An asparagine set among leucines on a helix marks the site where a nanobody is modelled against its target, an IDEAL domain-containing protein from Bacillaceae. Nothing here is measured: structures and binding effects are all computed predictions.

Target sequence: MTVNHGGSLGMNYFLSYINLILVSRNCSLKQARDLTMELFFKNNIDQYGKETYERFMEAYRELEQKEV

Starting nanobody: QVQLVESGGGVVQPGRSLRLSCAASGSISLILTMGWYRQAPGKQRELVASINIGFGTTNYADSVKGRFTISRDNSKNTMYLQMNSLKPEDTAVYYCYALRLRKVAGDRYAQYNYWGQGTQVTVSS

Predicted complex (target, then binder):
């Protein structure tokens, strides 16, 4: 997916990114986390700086903690 | 749960403007998309405008392109629909909607829609 990089990516961006993986791959949240690391971060937590990785982890933690 | 409260509807003359607001509350951190649908008497509910919260992309019905603008404020929990150059055919009940992720089973998620109660917009001379 092509993304708009007008500035730092926020938690909501990664919520939408993770959602696309969850829906398109019909996979678990942990699998979506691992795929995001591979596809977006190229398995490098510093790919786009510490803040961007922190926003991704915030999105992951929000999903991990939310229950139906 | 997500609660959506619309405001800003009313009766206006053709060619005038209105601004609709939708305040979201509750479990809003997992909302992916917000937007507006409308339903005129005897017609099916139709999409008017939507915005993807994470990607910032917008979508508009052809009938409103160039006249309506969807936006969010800096708080990200209130969405607006600026409605310019209103026509009698824009007369409808306008519903705010939100698409949210929900955990369903195990480590899996599904998308759920939430709706406001609607606000009446009437465009007549």
């Amino acid at each position: 997916m092509t993304v708009n990089h007008g500035g730092s990516l926020g938690m909501n961006y990664f919520l939408s990114y993770i959602n696309l993986i969850l829906v398109s791959r019909n996979c678990s949240l942990k699998q979506a986390r691992d795929l995001t690391m591979e596809l977006f971060f190229k398995n490098n937590i510093d790919q786009y700086g510490k803040e961007t990785y922190e926003r991704f982890m915030e999105a992951y933690r929000e999903l991990e903690q939310k229950e139906v | 749960q997500v609660q959506l409260v619309e405001s800003g509807g009313g009766v206006v003359q053709p060619g005038r403007s209105l601004r609709l607001s939708c305040a979201a509350s509750g479990s809003i951190s997992l909302i992916l998309t917000m937007g507006w649908y409308r339903q005129a008497p005897g017609k099916q509910r139709e999409l008017v405008a939507s915005i993807n919260i994470g990607f910032g992309t917008t979508n508009y019905a052809d009938s409103v392109k160039g006249r309506f603008t969807i936006s969010r404020d800096n708080s990200k929990n209130t969405m607006y629909l600026q409605m310019n150059s209103l026509k009698p055919e824009d007369t409808a009940v306008y519903y705010c909607y939100a698409l949210r992720l929900r955990k369903v089973a195990g480590d899996r998620y599904a998308q759920y829609n939430y709706w406001g109660q609607g606000t009446q917009v009437t465009v007549s001379s």

That asparagine is the target's N19. Numbering runs sequentially along each chain, with no antibody scheme. Each step edits the template, the best nanobody so far, which changes only when a variant outranks it. CDR1, CDR2 and CDR3 are its binding loops.

## Step 1: L32F

Problem: Is this binder improved by L32F in CDR1?

Solution: It appears not; predicted binding worsens. The leucine rests against target N19, whereas the variant has no reliable pose. The ring may be too bulky there.

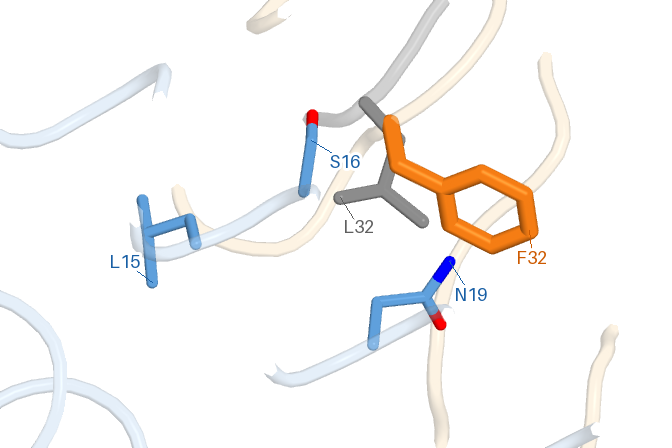
L32F near target L15, S16 and N19, with the old side chain gray, the new one orange and target residues blue. Throughout, dashed lines are the polar contacts of just the one model drawn; the text goes by what most predictions agree on, which may be fewer bonds.

## Step 2: R108Y

Problem: Suppose someone swaps in R108Y in CDR3. Is that an upgrade for binding?

Solution: No, a predicted downgrade. The arginine hydrogen-bonds to target N26, including its backbone. The variant's placement is uncertain, perhaps because a stiff ring cannot replace arginine's flexible reach and hydrogen-bond donors.

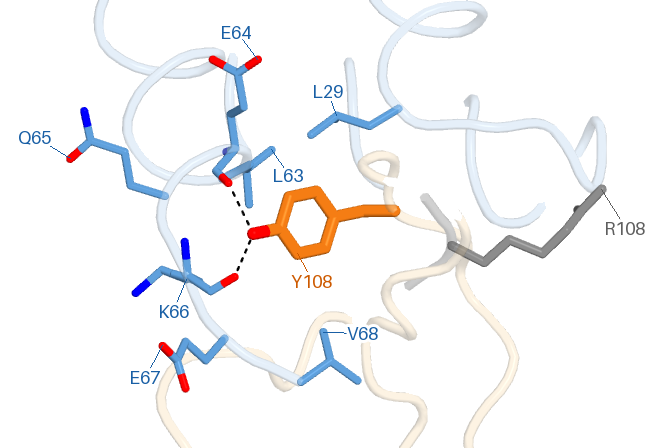
R108Y with target L29 and L63 through V68.

## Step 3: L30T, F55I, R108V

Problem: Could you please say whether L30T, F55I and R108V, one in each loop, are favourable for binding?

Solution: No, they are predicted to be unfavourable. In the template, L30 touches target L15, E62 and L63, F55 covers target M1, Y13, S16, Y17 and L20, and R108 bonds to target N26. All three side chains shrink and no dependable pose emerges, but no single edit can be blamed.

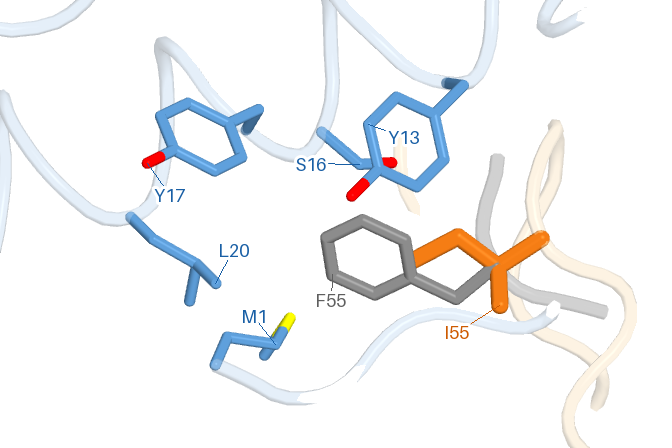
F55I laid onto the template's pose, by target Y13, S16, Y17 and L20.

## Step 4: G54W

Problem: Would G54W in CDR2 be a gain or a loss for binding?

Solution: A predicted loss. The glycine only grazes target N12, Y13 and S16, and the tryptophan variant cannot be placed with confidence. The loop may need glycine's small size or backbone freedom.

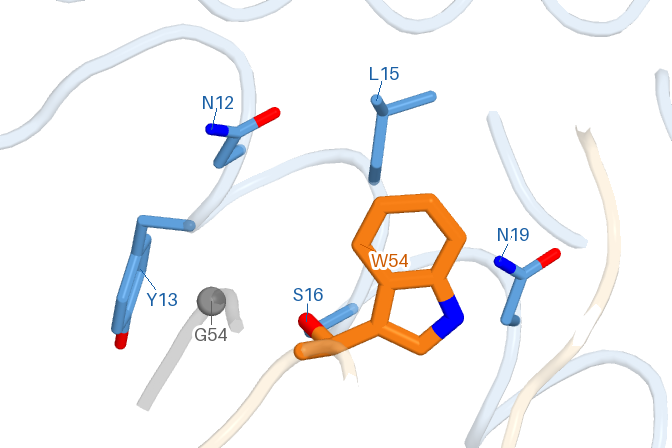
G54W beside target N12, Y13 and S16.

## Step 5: K103R

Problem: Does K103R in CDR3 improve this binder?

Solution: It appears so; predicted binding improves, and R103 enters the template. The lysine lies against target E67, while the arginine hydrogen-bonds to the backbone of target L63 and E64. Both are positive, so the benefit probably comes from arginine's broad guanidinium group, well suited to the carbonyls exposed where a helix ends.

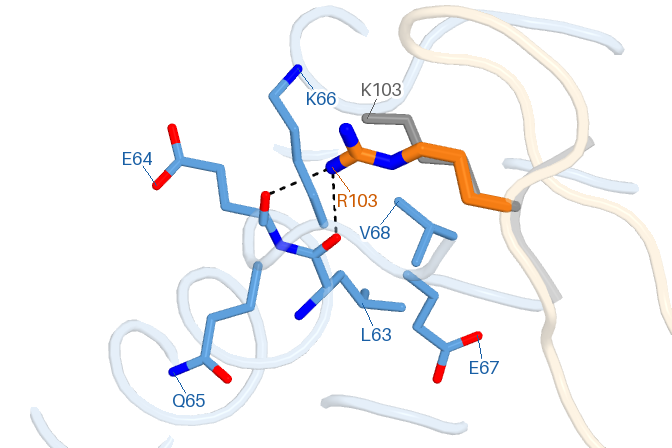
K103R beside target L63 through V68.

## Step 6: L101V

Problem: Suppose L101V goes into CDR3. Would that be an upgrade?

Solution: No, a large downgrade in modelled binding. The leucine sits against target N19 and L63, and with valine the pose is unresolved. A shorter side chain that branches near the backbone may fail to span those residues.

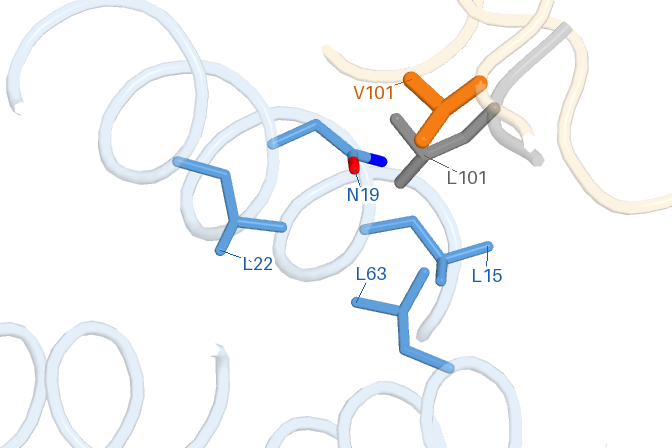
L101V among target L15, N19, L22 and L63.

## Step 7: F55D, L101M, R108F

Problem: Sorry to ask, but are F55D, L101M and R108F favourable together?

Solution: No, they are computed to be highly unfavourable. Binder F55 covers the target helix from Y13 to L20, L101 meets target N19 and L63, and R108 holds target N26 and C27. No convincing complex results. Putting charge in the ring's place could be costly, though that edit is not isolated.

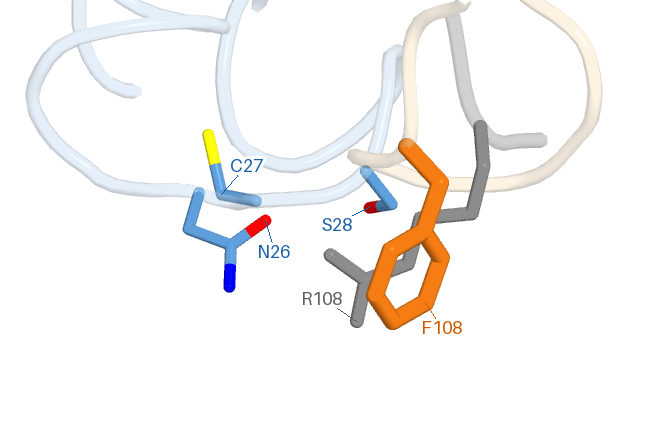
R108F overlaid on the template's pose, near target N26, C27 and S28.

## Step 8: G54P

Problem: Is G54P in CDR2 a gain or a loss?

Solution: A large predicted loss. Glycine's light touch on target N12, Y13 and S16 gives way to an uncertain pose. Proline restricts the backbone, so this result and G54W both suggest a need for a small, flexible residue.

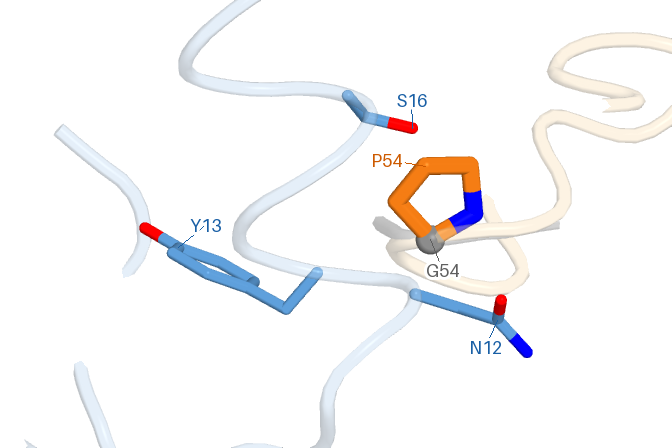
G54P set on the template's pose, by target N12, Y13 and S16.

## Step 9: S29Q, N52Q, L101Q

Problem: Is the binder improved by S29Q, N52Q and L101Q?

Solution: It appears not; predicted binding worsens sharply. Binder S29 and N52 hydrogen-bond to target E62 and S16 respectively, and L101 contacts target N19 and L63. The variant lacks a trustworthy pose. Glutamine may be too long at the first two positions or too polar at the third.

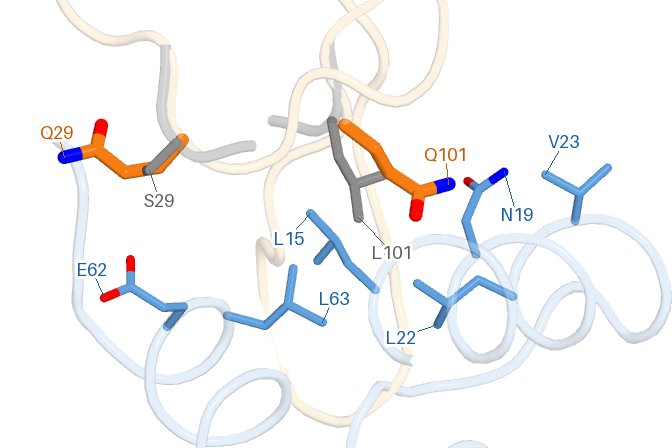
L101Q and S29Q on the template's pose, near target N19, E62 and L63.

## Step 10: D107T

Problem: Say D107T is swapped into CDR3. Is that an upgrade?

Solution: No, a steep predicted downgrade. The aspartate nestles against target S28 and L29 and hydrogen-bonds to the backbone of target L29 and K30. With threonine, the docking is unclear. A carboxylate suits the free amide groups at a helix's start, and neutral threonine probably caps them poorly.

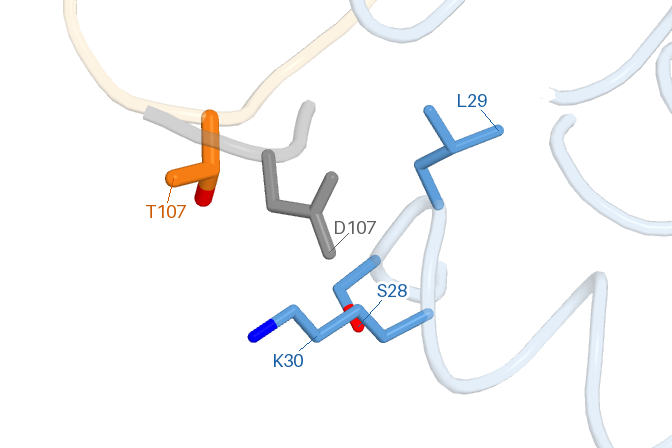
D107T beside target S28, L29 and K30.

## Step 11: F55V

Problem: May I ask whether F55V in CDR2 is favourable for binding?

Solution: No, the prediction is strongly unfavourable. The ring lies across target Y13, S16, Y17 and L20, while the valine variant finds no clear position. Valine is also hydrophobic, but seems too small for this patch.

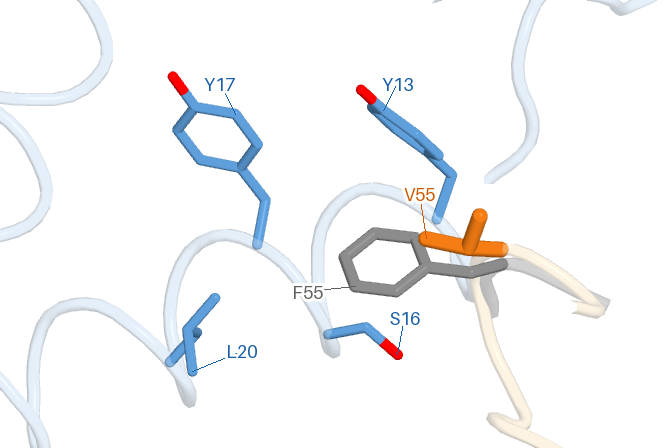
F55V facing target Y13, S16, Y17 and L20.

## Step 12: I31P, I53N, R103D

Problem: Would I31P, I53N and R103D add up to a gain or a loss?

Solution: A computed loss. Binder I31 has no steady contact, I53 leans on target N12, and R103 bonds to the backbone of target L63 and E64. The new pose is doubtful. Aspartate cannot donate those hydrogen bonds, although the other edits may also matter.

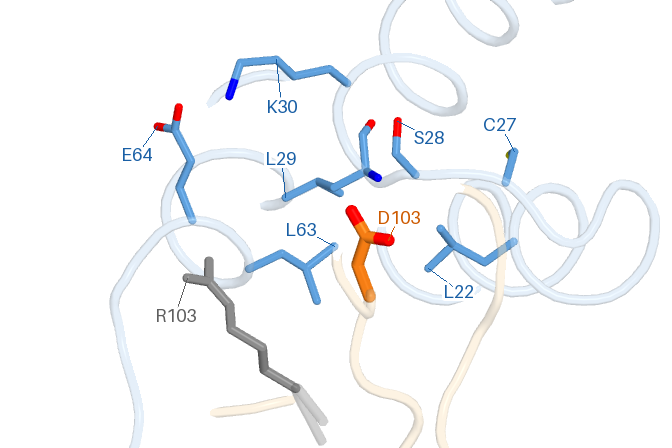
R103D laid onto the template's pose, with target L29, L63 and E64.

## Step 13: L32F, F55N, D107Y

Problem: Do L32F, F55N and D107Y improve the binder?

Solution: It appears not; expected binding falls heavily. In the template, L32 touches target L15 and N19, F55 covers the patch around target Y13, and D107 grips the backbone of target L29 and K30. The variant has no settled placement. L32F already fares poorly alone, but each edit's share here is unknown.

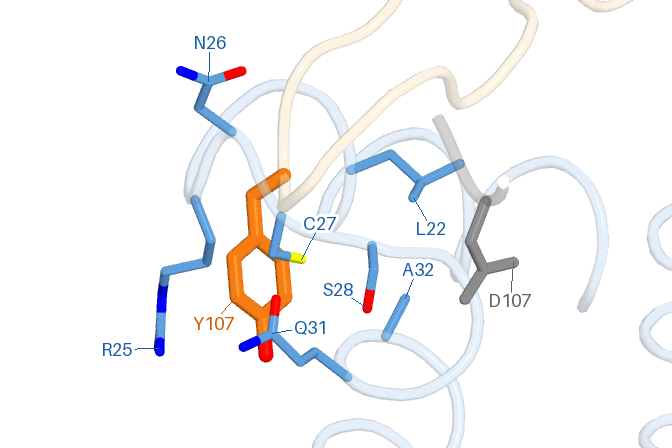
D107Y on the template's pose, near target N26, C27 and S28.

## Step 14: S29A, L30I, Y109L

Problem: Suppose CDR1 takes S29A and L30I, and CDR3 takes Y109L. Is that an upgrade?

Solution: Yes, a predicted upgrade, and all three join the template. Binder A29 gives up serine's hydrogen bond to target E62 and only brushes the surface. I30 keeps the contacts with target L15, E62 and L63 and adds V68. L109 still meets target L22, L29 and L63, without tyrosine's bond to the L63 backbone.

Elsewhere, binder L101 gains contact with target L22, and D107 forms a salt bridge with target K30. Better nonpolar fit and that charge pair may outweigh the lost hydrogen bonds, but the credit belongs to the set.

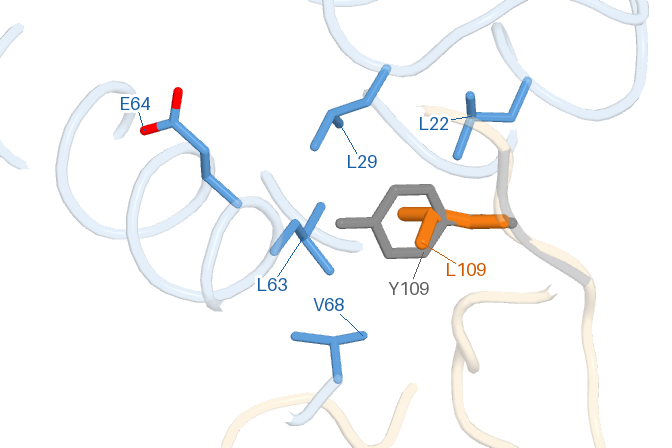
Y109L among target L22, L29 and L63.

## Step 15: L101D

Problem: Could you kindly say whether L101D in CDR3 is favourable?

Solution: No, it is predicted to be very unfavourable. The leucine fits against target N19, L22 and L63, and the aspartate variant yields no credible pose. Burying a charge among leucines is a likely penalty.

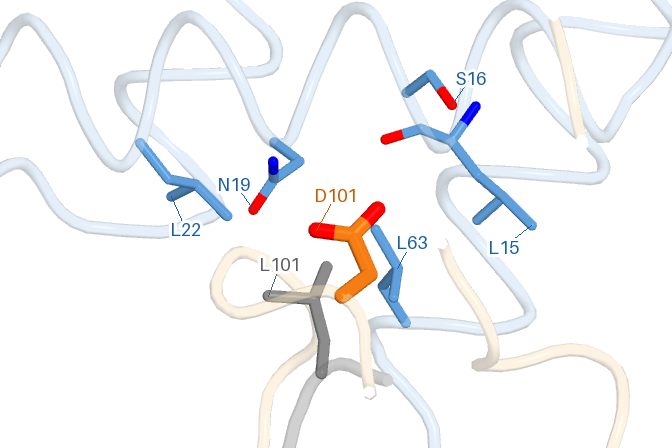
L101D overlaid on the template's pose, by target N19, L22 and L63.

## Step 16: L99Q

Problem: Would L99Q in CDR3 be a gain or a loss?

Solution: A predicted gain, so Q99 passes into the template. Neither leucine nor glutamine touches the target steadily, and the contacts do not explain the result.

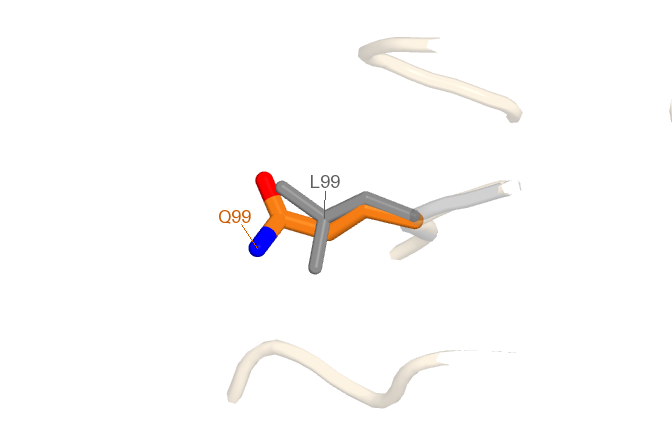
L99Q, with no target residue close enough to draw.

## Step 17: F55L

Problem: Is this binder improved by F55L in CDR2?

Solution: It appears not; modelled binding weakens. Phenylalanine reaches target Y13, S16 and L20, whereas leucine retains only Y13. The broad, flat ring seems to cover the helix better than an aliphatic side chain.

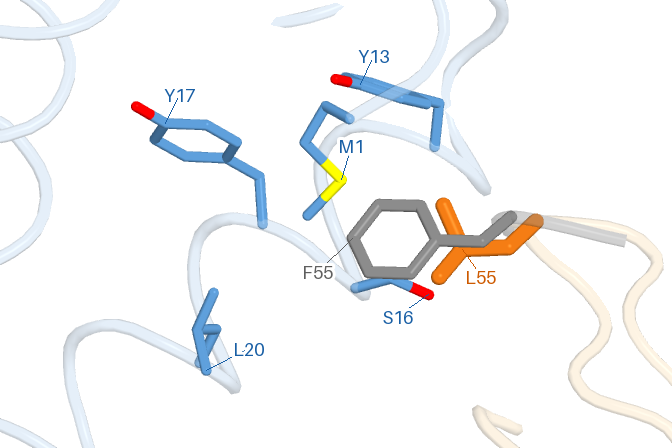
F55L facing target Y13, S16, Y17 and L20.

## Step 18: A29S, N52I, F55P

Problem: Imagine swapping in A29S, N52I and F55P. Would binding be upgraded?

Solution: No, a major downgrade is predicted. Binder A29 merely skims the target, N52 hydrogen-bonds to target S16, and F55 rests on target Y13, S16 and L20. The variant's arrangement is uncertain. Losing the amide or the ring could explain it, but the effects cannot be separated.

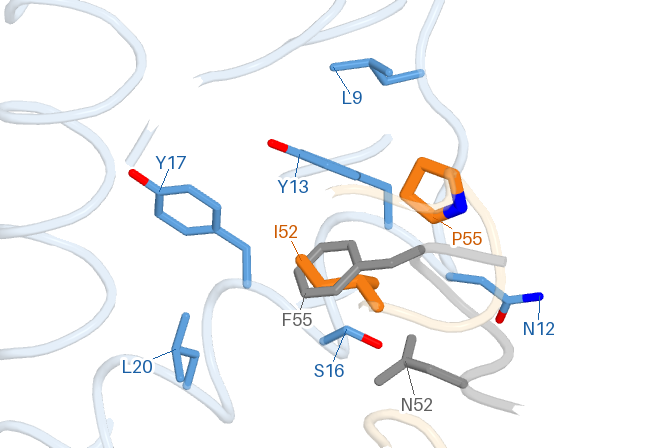
F55P and N52I near target N12, Y13, S16 and L20.

## Step 19: I30H, L32D, F55P

Problem: Pardon the question, but are I30H, L32D and F55P favourable?

Solution: No, they are computed to be deeply unfavourable. Binder I30 and L32 share target L15, with further contacts that include L63 and N19 respectively, while F55 covers target Y13, S16 and L20. No firm pose remains, plausibly because polar groups replace nonpolar packing just as the ring disappears.

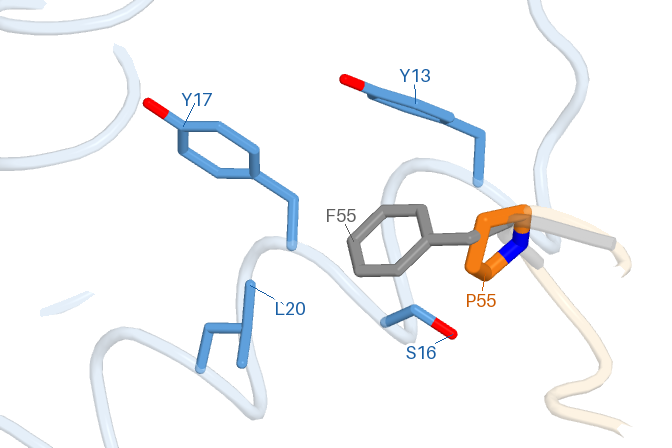
F55P set on the template's pose, by target Y13, S16, Y17 and L20.

## The resulting design

The best design overall carries S29A, L30I, L99Q, K103R and Y109L. It ranks far above the start in predicted binding, and its interface is modelled with confidence.

Final sequence: QVQLVESGGGVVQPGRSLRLSCAASGSIAIILTMGWYRQAPGKQRELVASINIGFGTTNYADSVKGRFTISRDNSKNTMYLQMNSLKPEDTAVYYCYAQRLRRVAGDRLAQYNYWGQGTQVTVSS

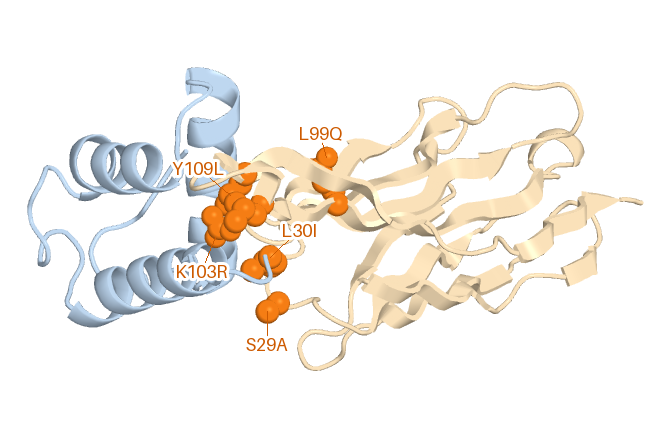
The whole final complex, with the target pale blue, the binder pale orange and side chains that differ from the start as orange spheres.

## What does this target want?

The predictions favour aliphatic side chains at binder I30, L32, L101 and L109, against the surface formed by target L15, N19, L22, L29 and L63. They also favour an aromatic ring at binder 55, across target Y13, S16 and L20, with glycine beside it at 54.

Polar contacts surround this core. Binder D107 engages the backbone of target L29 and K30 and the charge of K30. Binder R103 bonds to the backbone of target L63 through Q65, and R108 to target N26. The amides of binder N52 and Q111 pair with target S16 and N19. Glutamine is preferred to leucine at binder 99, for no evident contact reason.

The predictions argue against shortening or charging binder L101, replacing F55 with smaller residues, putting bulk or proline at G54, enlarging L32 to phenylalanine, and giving up D107 or R108.